Notes on a helical minibinder for RNA 2',3'-cyclic phosphodiesterase

Target, RNA 2',3'-cyclic phosphodiesterase from Halanaerobium (possibly one domain of it): MRLFIAVDINNRSKKFIKKKLKILKSELNADFKWVKKENWHLTLKFIGEASEIDKKNLIETLKNIEFNSKGQYINFDKLGAFPEFKRAKVLYLALNKGENILKTIHKRLETETAKYDFERDNRDYIPHLTLGRAKNKNSSISDKFKSQNFVNIYAKIESITLYQSKLKKEGPEYIKLFSI
Binder, the 74-residue starting design: QDNVTDEELETYNQVISAIFDFFDQNGLGGLTDLINALANKVDSMSGEEQRAVLEQFQAGKAEEAISELIRMLQ

Here is the predicted structure of the unmutated complex.
């Protein structure tokens, strides 16, 4: 089964992002496959293919992790694009406030899951909320969208969840296996 | 919460933003627990109450708005 661990934001936050995204889409002249509102999350750790034993160990890790940021606000202040706006494969909301919250939880998960022999990710962790992926190779997005004038969204941290990802005909389906 | 209007969503985000901006502008952005307590107090308010708070901020009465919110925590 394919697994990952993520931070969830509450439903009111998702509704507000949806409202802002509708406006943003009307101004973008770009062909993206947009992530469904119910699938919005901030990834903490990607696991990949995992056994039932791996799932059990990840649930045990989450049961014992300290989570003091439930109910705290984070702020998305910019659009971002991977690798860049001129050749965007991924369009995302970048964090201003709360980046350290997610980095701290990510680092703790790296340490605690290593006790069960899960692979460490030594790459820089960049907390973000993915909005969409280019349908073809790349989409070009105007540099005007780099300005903070297009994004100022406060969102509330709700939970940390172990997700199962299943590829479906209409895109990925995410199943909540365990939440704190 | 299920039937929140677009206007209520906008008012909510603007009040939360105004609270964070007030503390940042006054060099008090490090009072994270207090700022989040105020933000969560606003989250528990009705849309009408949230609009009243927003109007205080828009009228330049940020200190009055923050003081009243702090009083409500106590």

The site combines a helix of the target, carrying N11, R12, K15, F16 and K19, with nearby strands that supply G71, Q72, Y73, K97, I153, Y154 and K156. Target residue N152 sits in a loop beside them. Two features stand out: many positive charges (R12, K15, K19, K97, K156) and three exposed aromatic rings (F16, Y73, Y154).

The starting binder meets this surface mainly with its first helix. Binder residues L9, Y12, I16 and F20 pack on the target's rings and the side chains around them, while E10 and D24 form salt bridges with target K19 and K97. The second helix adds N36, A39, N40 and D43, which sit around target Y73, G71 and K156. At the binder's N-terminus, the backbone of Q1 and D2 hydrogen-bonds to target K15.

Everything below, structures and outcomes alike, is computed; no assay has tested any of it. Each variant is compared with the baseline, meaning the best design so far, and a swap is carried forward only if the variant replaces that baseline.

1. D24H. The D24H variant is predicted to lose affinity for the target. Binder residue D24, on helix 1, forms a salt bridge with target K97. H24 makes no steady contact with the target at all. Elsewhere, binder E10 picks up a salt bridge with target K20, but this does not make up the loss in the prediction. A likely reason is charge: aspartate is negative and suits a lysine, whereas histidine is neutral or positive. The baseline keeps D24.

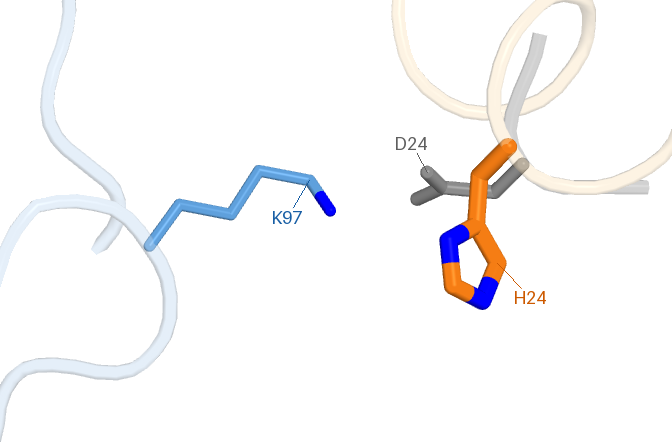
Close-up of D24H beside target K97, with the old side chain in gray, the new one in orange and the target's residue in blue. Dashes in these pictures mark polar contacts in a single prediction; the description keeps to bonds found in a majority of the models.

2. E10S. This swap is predicted to leave binding to the target about unchanged. E10, on helix 1, packs on target F16 and forms a salt bridge with target K19. S10 is shorter and uncharged; it gives up the packing and the salt bridge but still hydrogen-bonds to K19. The remaining polar contact may be enough here, which would mean that the full charge at position 10 adds little. The baseline keeps E10.

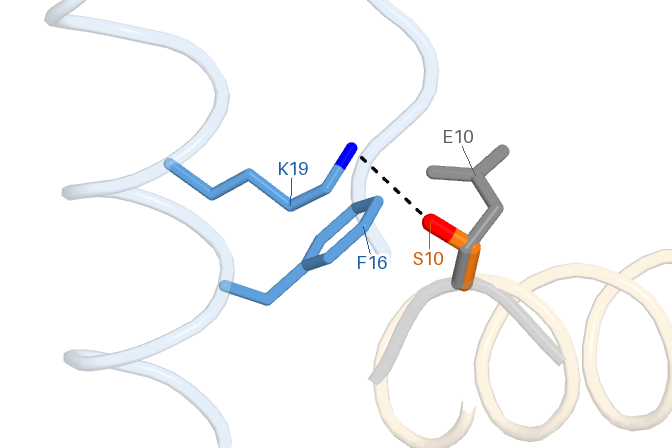
Close-up of E10S with target residues F16 and K19.

3. N36S. Carrying N36S, the binder forms a modelled interaction with the target that is far weaker than that of the baseline. N36, on helix 2, packs on target Q72, and its side chain hydrogen-bonds to the backbone of target Y73. S36 keeps both contacts and even adds a hydrogen bond to the Q72 side chain. The listed contacts therefore do not explain the large drop, and a contact count alone would have misled us. The baseline keeps N36.

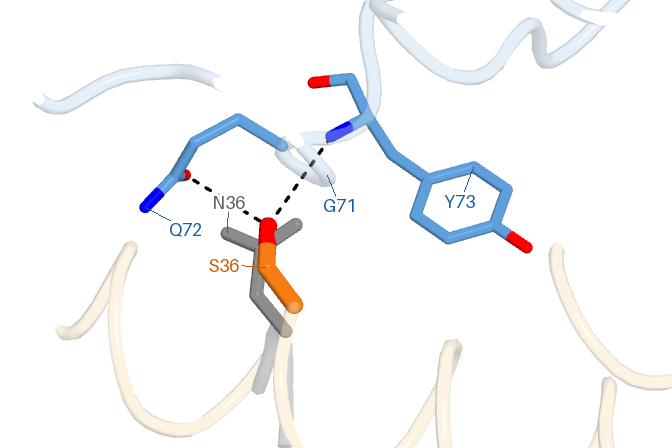
Close-up of N36S with target residues G71, Q72 and Y73.

4. N13Q. Assuming the binder acquires N13Q, the complex with the target is predicted to be more stable. N13, on helix 1, packs on target F16, and its side chain hydrogen-bonds to the backbone of target N152 and Y154. Q13 gives up the bond to N152, keeps the one to Y154, and now packs on Y154 as well as F16. Glutamine has the same amide group on a longer chain, and the extra reach probably accounts for the added packing. N13Q is carried forward, so the baseline now has Q13.

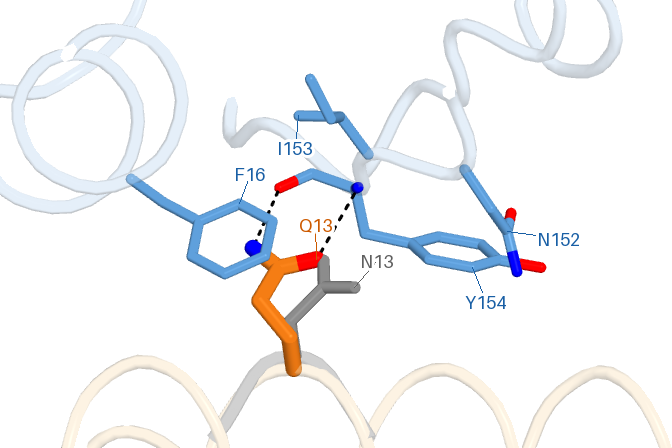
Close-up of N13Q with target residues F16, N152, I153 and Y154.

5. D2E+L9F. Judged against the baseline, this pair is predicted to confer strongly diminished binding to the target. D2, in the N-terminal loop, forms a salt bridge with target K15 in the baseline model; E2 has only marginal contact with that lysine. L9, on helix 1, packs on target K15 and F16, while F9 packs on R12 and F16 instead. Both swaps thus reduce contact with K15, which may be part of the problem, but the pair was modelled together and neither swap can be blamed alone. The baseline keeps D2 and L9.

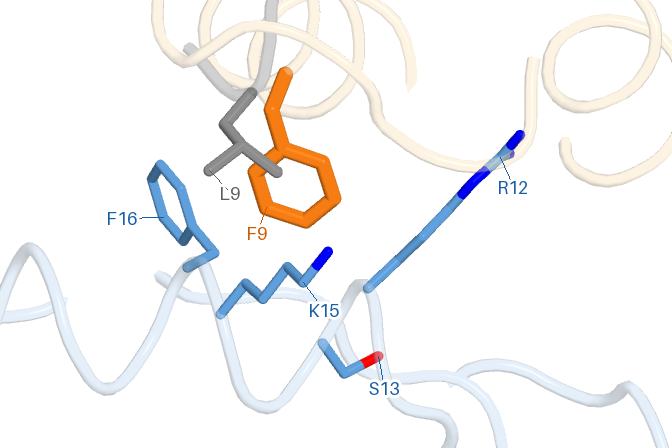
Close-up of L9F with target residues R12, S13, K15 and F16.

6. S17V. The S17V variant is predicted to keep the affinity of the baseline. S17, on helix 1, packs on target Y154, and V17 does the same. Valine is larger and less polar, yet the model shows no new partner for it, which fits the flat result. The baseline keeps S17.

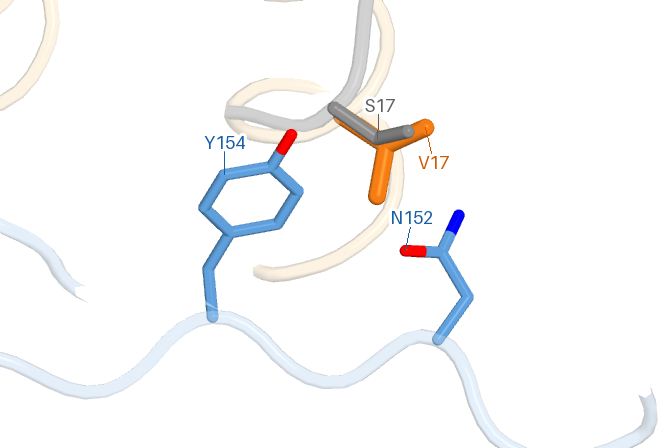
Close-up of S17V with target residues N152 and Y154.

7. V4D+S17A. Together these swaps are predicted to strengthen binding to the target. V4, in the N-terminal loop, has no steady contact with the target, whereas D4 forms a salt bridge with target R12. At position 17, alanine packs on target Y154 just as serine did. The new charge pairing is the obvious candidate for the gain, although this variant alone does not separate the two swaps. Both are carried forward, so the baseline now has D4, Q13 and A17.

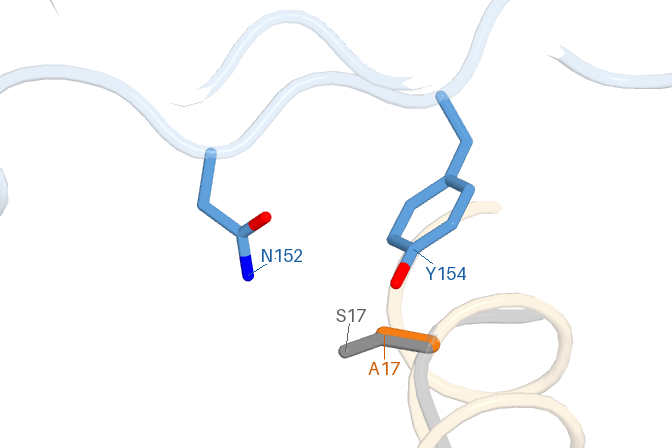
Close-up of S17A with target residues N152 and Y154.

8. Q1H. Carrying Q1H, the binder forms an interaction with the target that is predicted to match that of the baseline. Q1, at the very start of the chain, has no steady contact in the current model. H1 packs on target R12 and hydrogen-bonds to it. That arginine already has salt bridges with binder D4 and D43, so another partner may add little. The baseline keeps Q1.

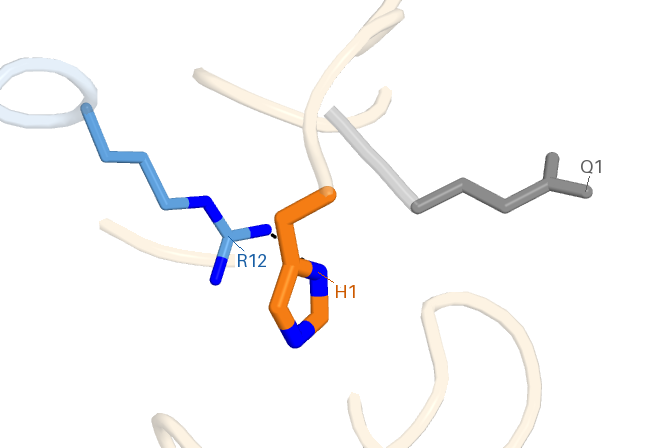
Close-up of Q1H with target residue R12.

9. D43E. Assuming the binder acquires D43E, the complex with the target is predicted to be about as stable as before. D43, on helix 2, forms salt bridges with target R12 and K156. E43 loses the one to R12, keeps the one to K156, packs on that lysine and hydrogen-bonds to target Y73. Either acid supplies the negative charge that K156 favors, which may be why the exchange comes out even. The baseline keeps D43.

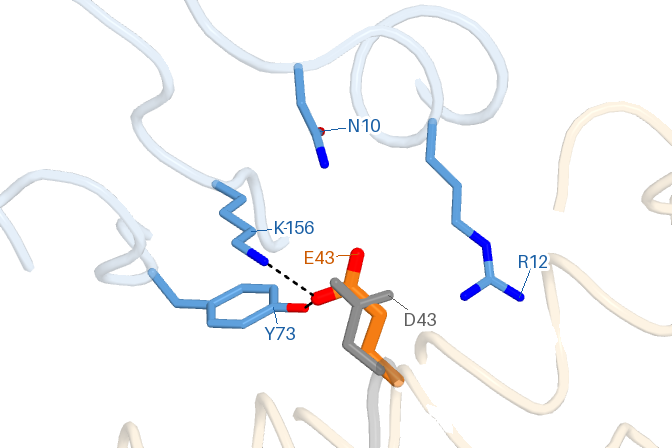
Close-up of D43E with target residues N10, R12, Y73 and K156.

10. A17S. Judged against the baseline, A17S is predicted to confer no real change in binding to the target. Serine packs on target Y154, as alanine does, and adds a hydrogen bond to target N152 that brings no visible benefit. This variant also clarifies the earlier pair: it restores S17 while keeping D4, and the prediction holds level. That points to V4D as the source of most of the earlier gain. The baseline keeps A17.

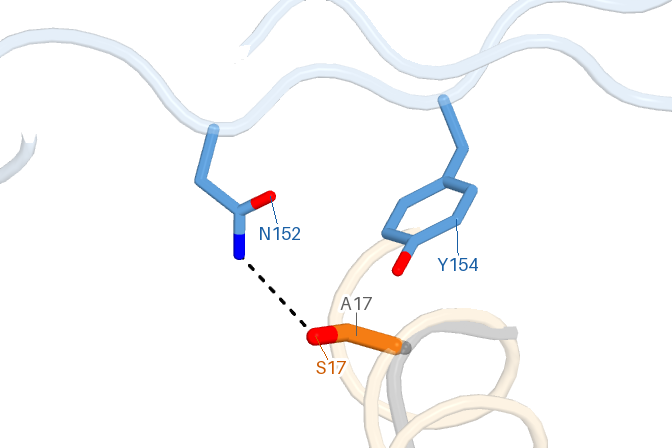
Close-up of A17S with target residues N152 and Y154.

11. D21E. The D21E variant is predicted to keep the affinity of the baseline. D21, on helix 1, lies at the margin of the interface, with only slight contact to target Y154. E21 has equally slight contact, now with target N152. The charge is the same and neither side chain engages the target firmly, so a level result is unsurprising. The baseline keeps D21.

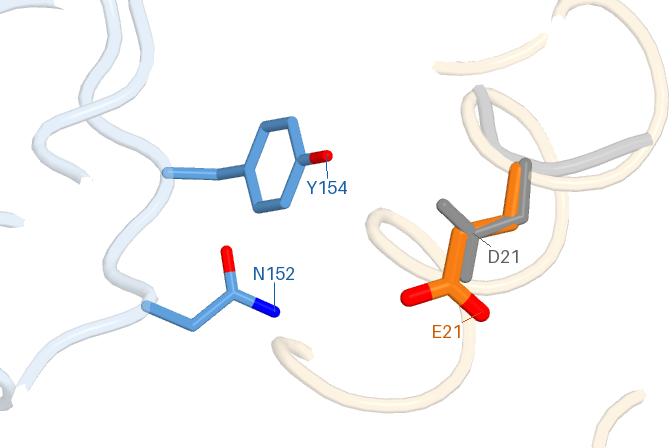
Close-up of D21E with target residues N152 and Y154.

12. I16V. This swap is predicted to leave binding to the target about unchanged. I16, on helix 1, packs on target Y73 and Y154, and V16 packs on the same two rings. Both side chains are nonpolar and branched, and losing one carbon seems to cost little here. The baseline keeps I16.

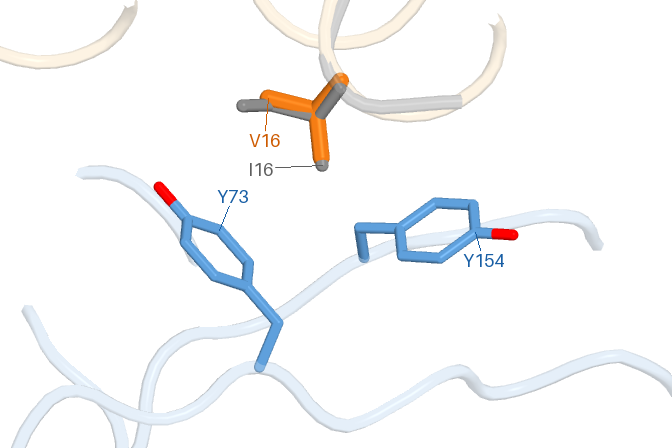
Close-up of I16V with target residues Y73 and Y154.

13. Y12H. Carrying Y12H, the binder forms a modelled interaction with the target that is stronger than that of the baseline. Y12, on helix 1, packs on target R12 and Y73 and hydrogen-bonds to Y73. H12, also aromatic and polar, retains all of these contacts. Nearby, binder D43 begins to pack on target Y73 but loses its salt bridge with target R12. These changes do not clearly explain the gain. Y12H is carried forward, so the baseline now has D4, H12, Q13 and A17.

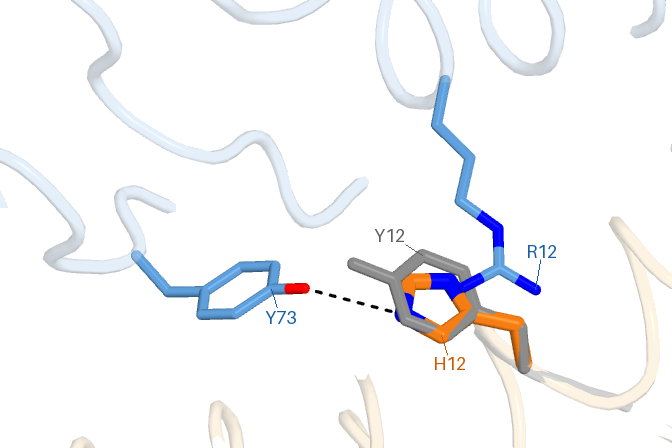
Close-up of Y12H with target residues R12 and Y73.

14. D6A. Assuming the binder acquires D6A, the complex with the target is predicted to be about as stable as before. D6, near the start of helix 1, packs on target K19 without a listed salt bridge. A6 still packs there, so the acid's charge appears to matter little at this position. The baseline keeps D6.

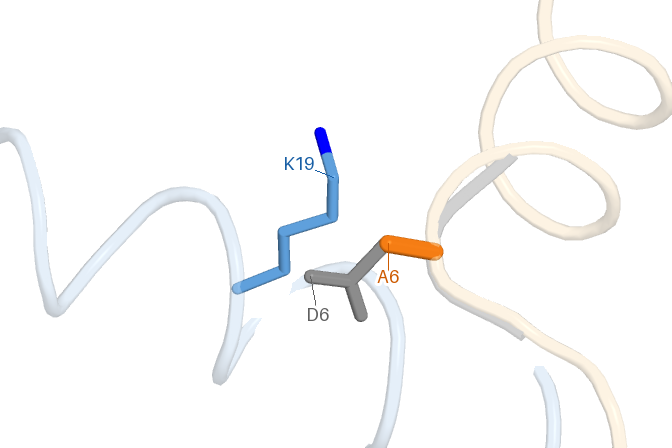
Close-up of D6A with target residue K19.

15. D6E+I16F. Judged against the baseline, this pair is predicted to confer far poorer binding to the target. E6 packs on target K19, as D6 did, and F16 of the binder still packs on target Y73 and Y154. The neighbors change, however: binder H12 trades its hydrogen bond to Y73 for one to target R12, and binder F20 no longer packs on Y73. The bulkier ring at position 16 may be crowding them, but the swaps were not tested apart. The baseline keeps D6 and I16.

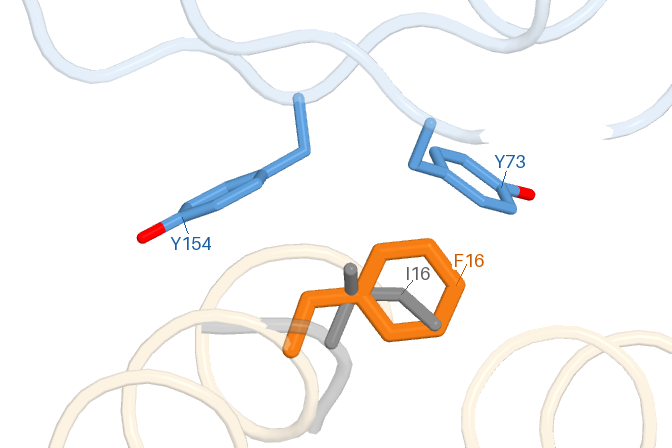
Close-up of I16F with target residues Y73 and Y154.

16. H12S+F20L. The variant with both swaps is predicted to lose a great deal of affinity for the target. S12 gives up the packing on target R12 and Y73 and the hydrogen bond to Y73, gaining only a hydrogen bond to R12. L20 still packs on target K97 and Y154 but not on Y73. Binder N36 also loses its hydrogen bond to the Y73 backbone, while binder L9 and E10 gain packing on R12 and F16. Removing two aromatic side chains probably weakens the hold on Y73, though the shares of the two swaps are unknown. The baseline keeps H12 and F20.

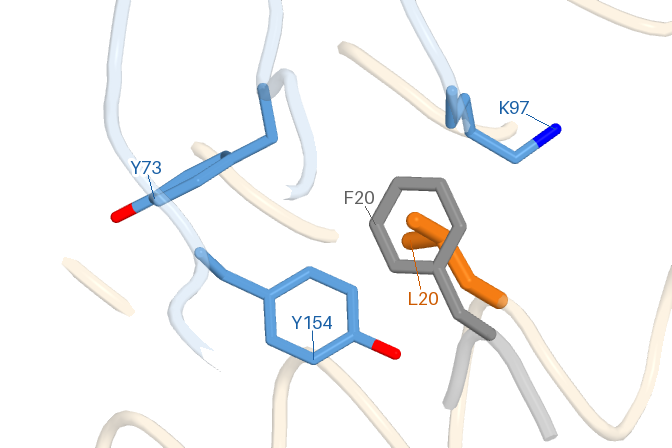
Close-up of F20L with target residues Y73, K97 and Y154.

The best design overall is therefore the start plus V4D, Y12H, N13Q and S17A, and it is predicted to bind far better than the start.

Final sequence: QDNDTDEELETHQQVIAAIFDFFDQNGLGGLTDLINALANKVDSMSGEEQRAVLEQFQAGKAEEAISELIRMLQ

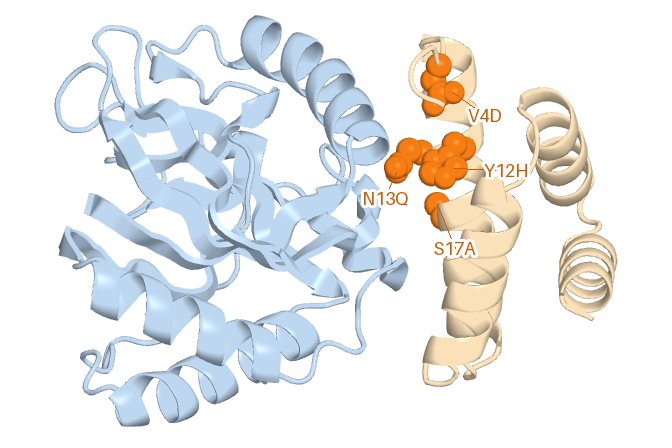
The whole final complex, with the target in pale blue, the binder in pale orange and the side chains that differ from the start as orange spheres.

What does this target want from a binder? The predictions favor acids facing its positive charges. D24 opposite target K97 should stay acidic, since histidine there is predicted to cost affinity, and D4 opposite R12 is the best-supported gain. At position 43 either aspartate or glutamate serves K156. Not every charge counts equally: positions 6 and 10 tolerate small uncharged residues.

Around target Y73 and Y154, the predictions favor a nonpolar, branched residue at 16, either isoleucine or valine, and glutamine at 13. Histidine is preferred to tyrosine at 12. Keeping F20 looks prudent, as does avoiding phenylalanine at 9 or 16, but those warnings come from paired swaps and remain uncertain. Position 17 accepts alanine, serine or valine. On helix 2, N36 is worth keeping even though its contacts do not show why serine fails in the model, while A39 and N40 make contacts that were never varied.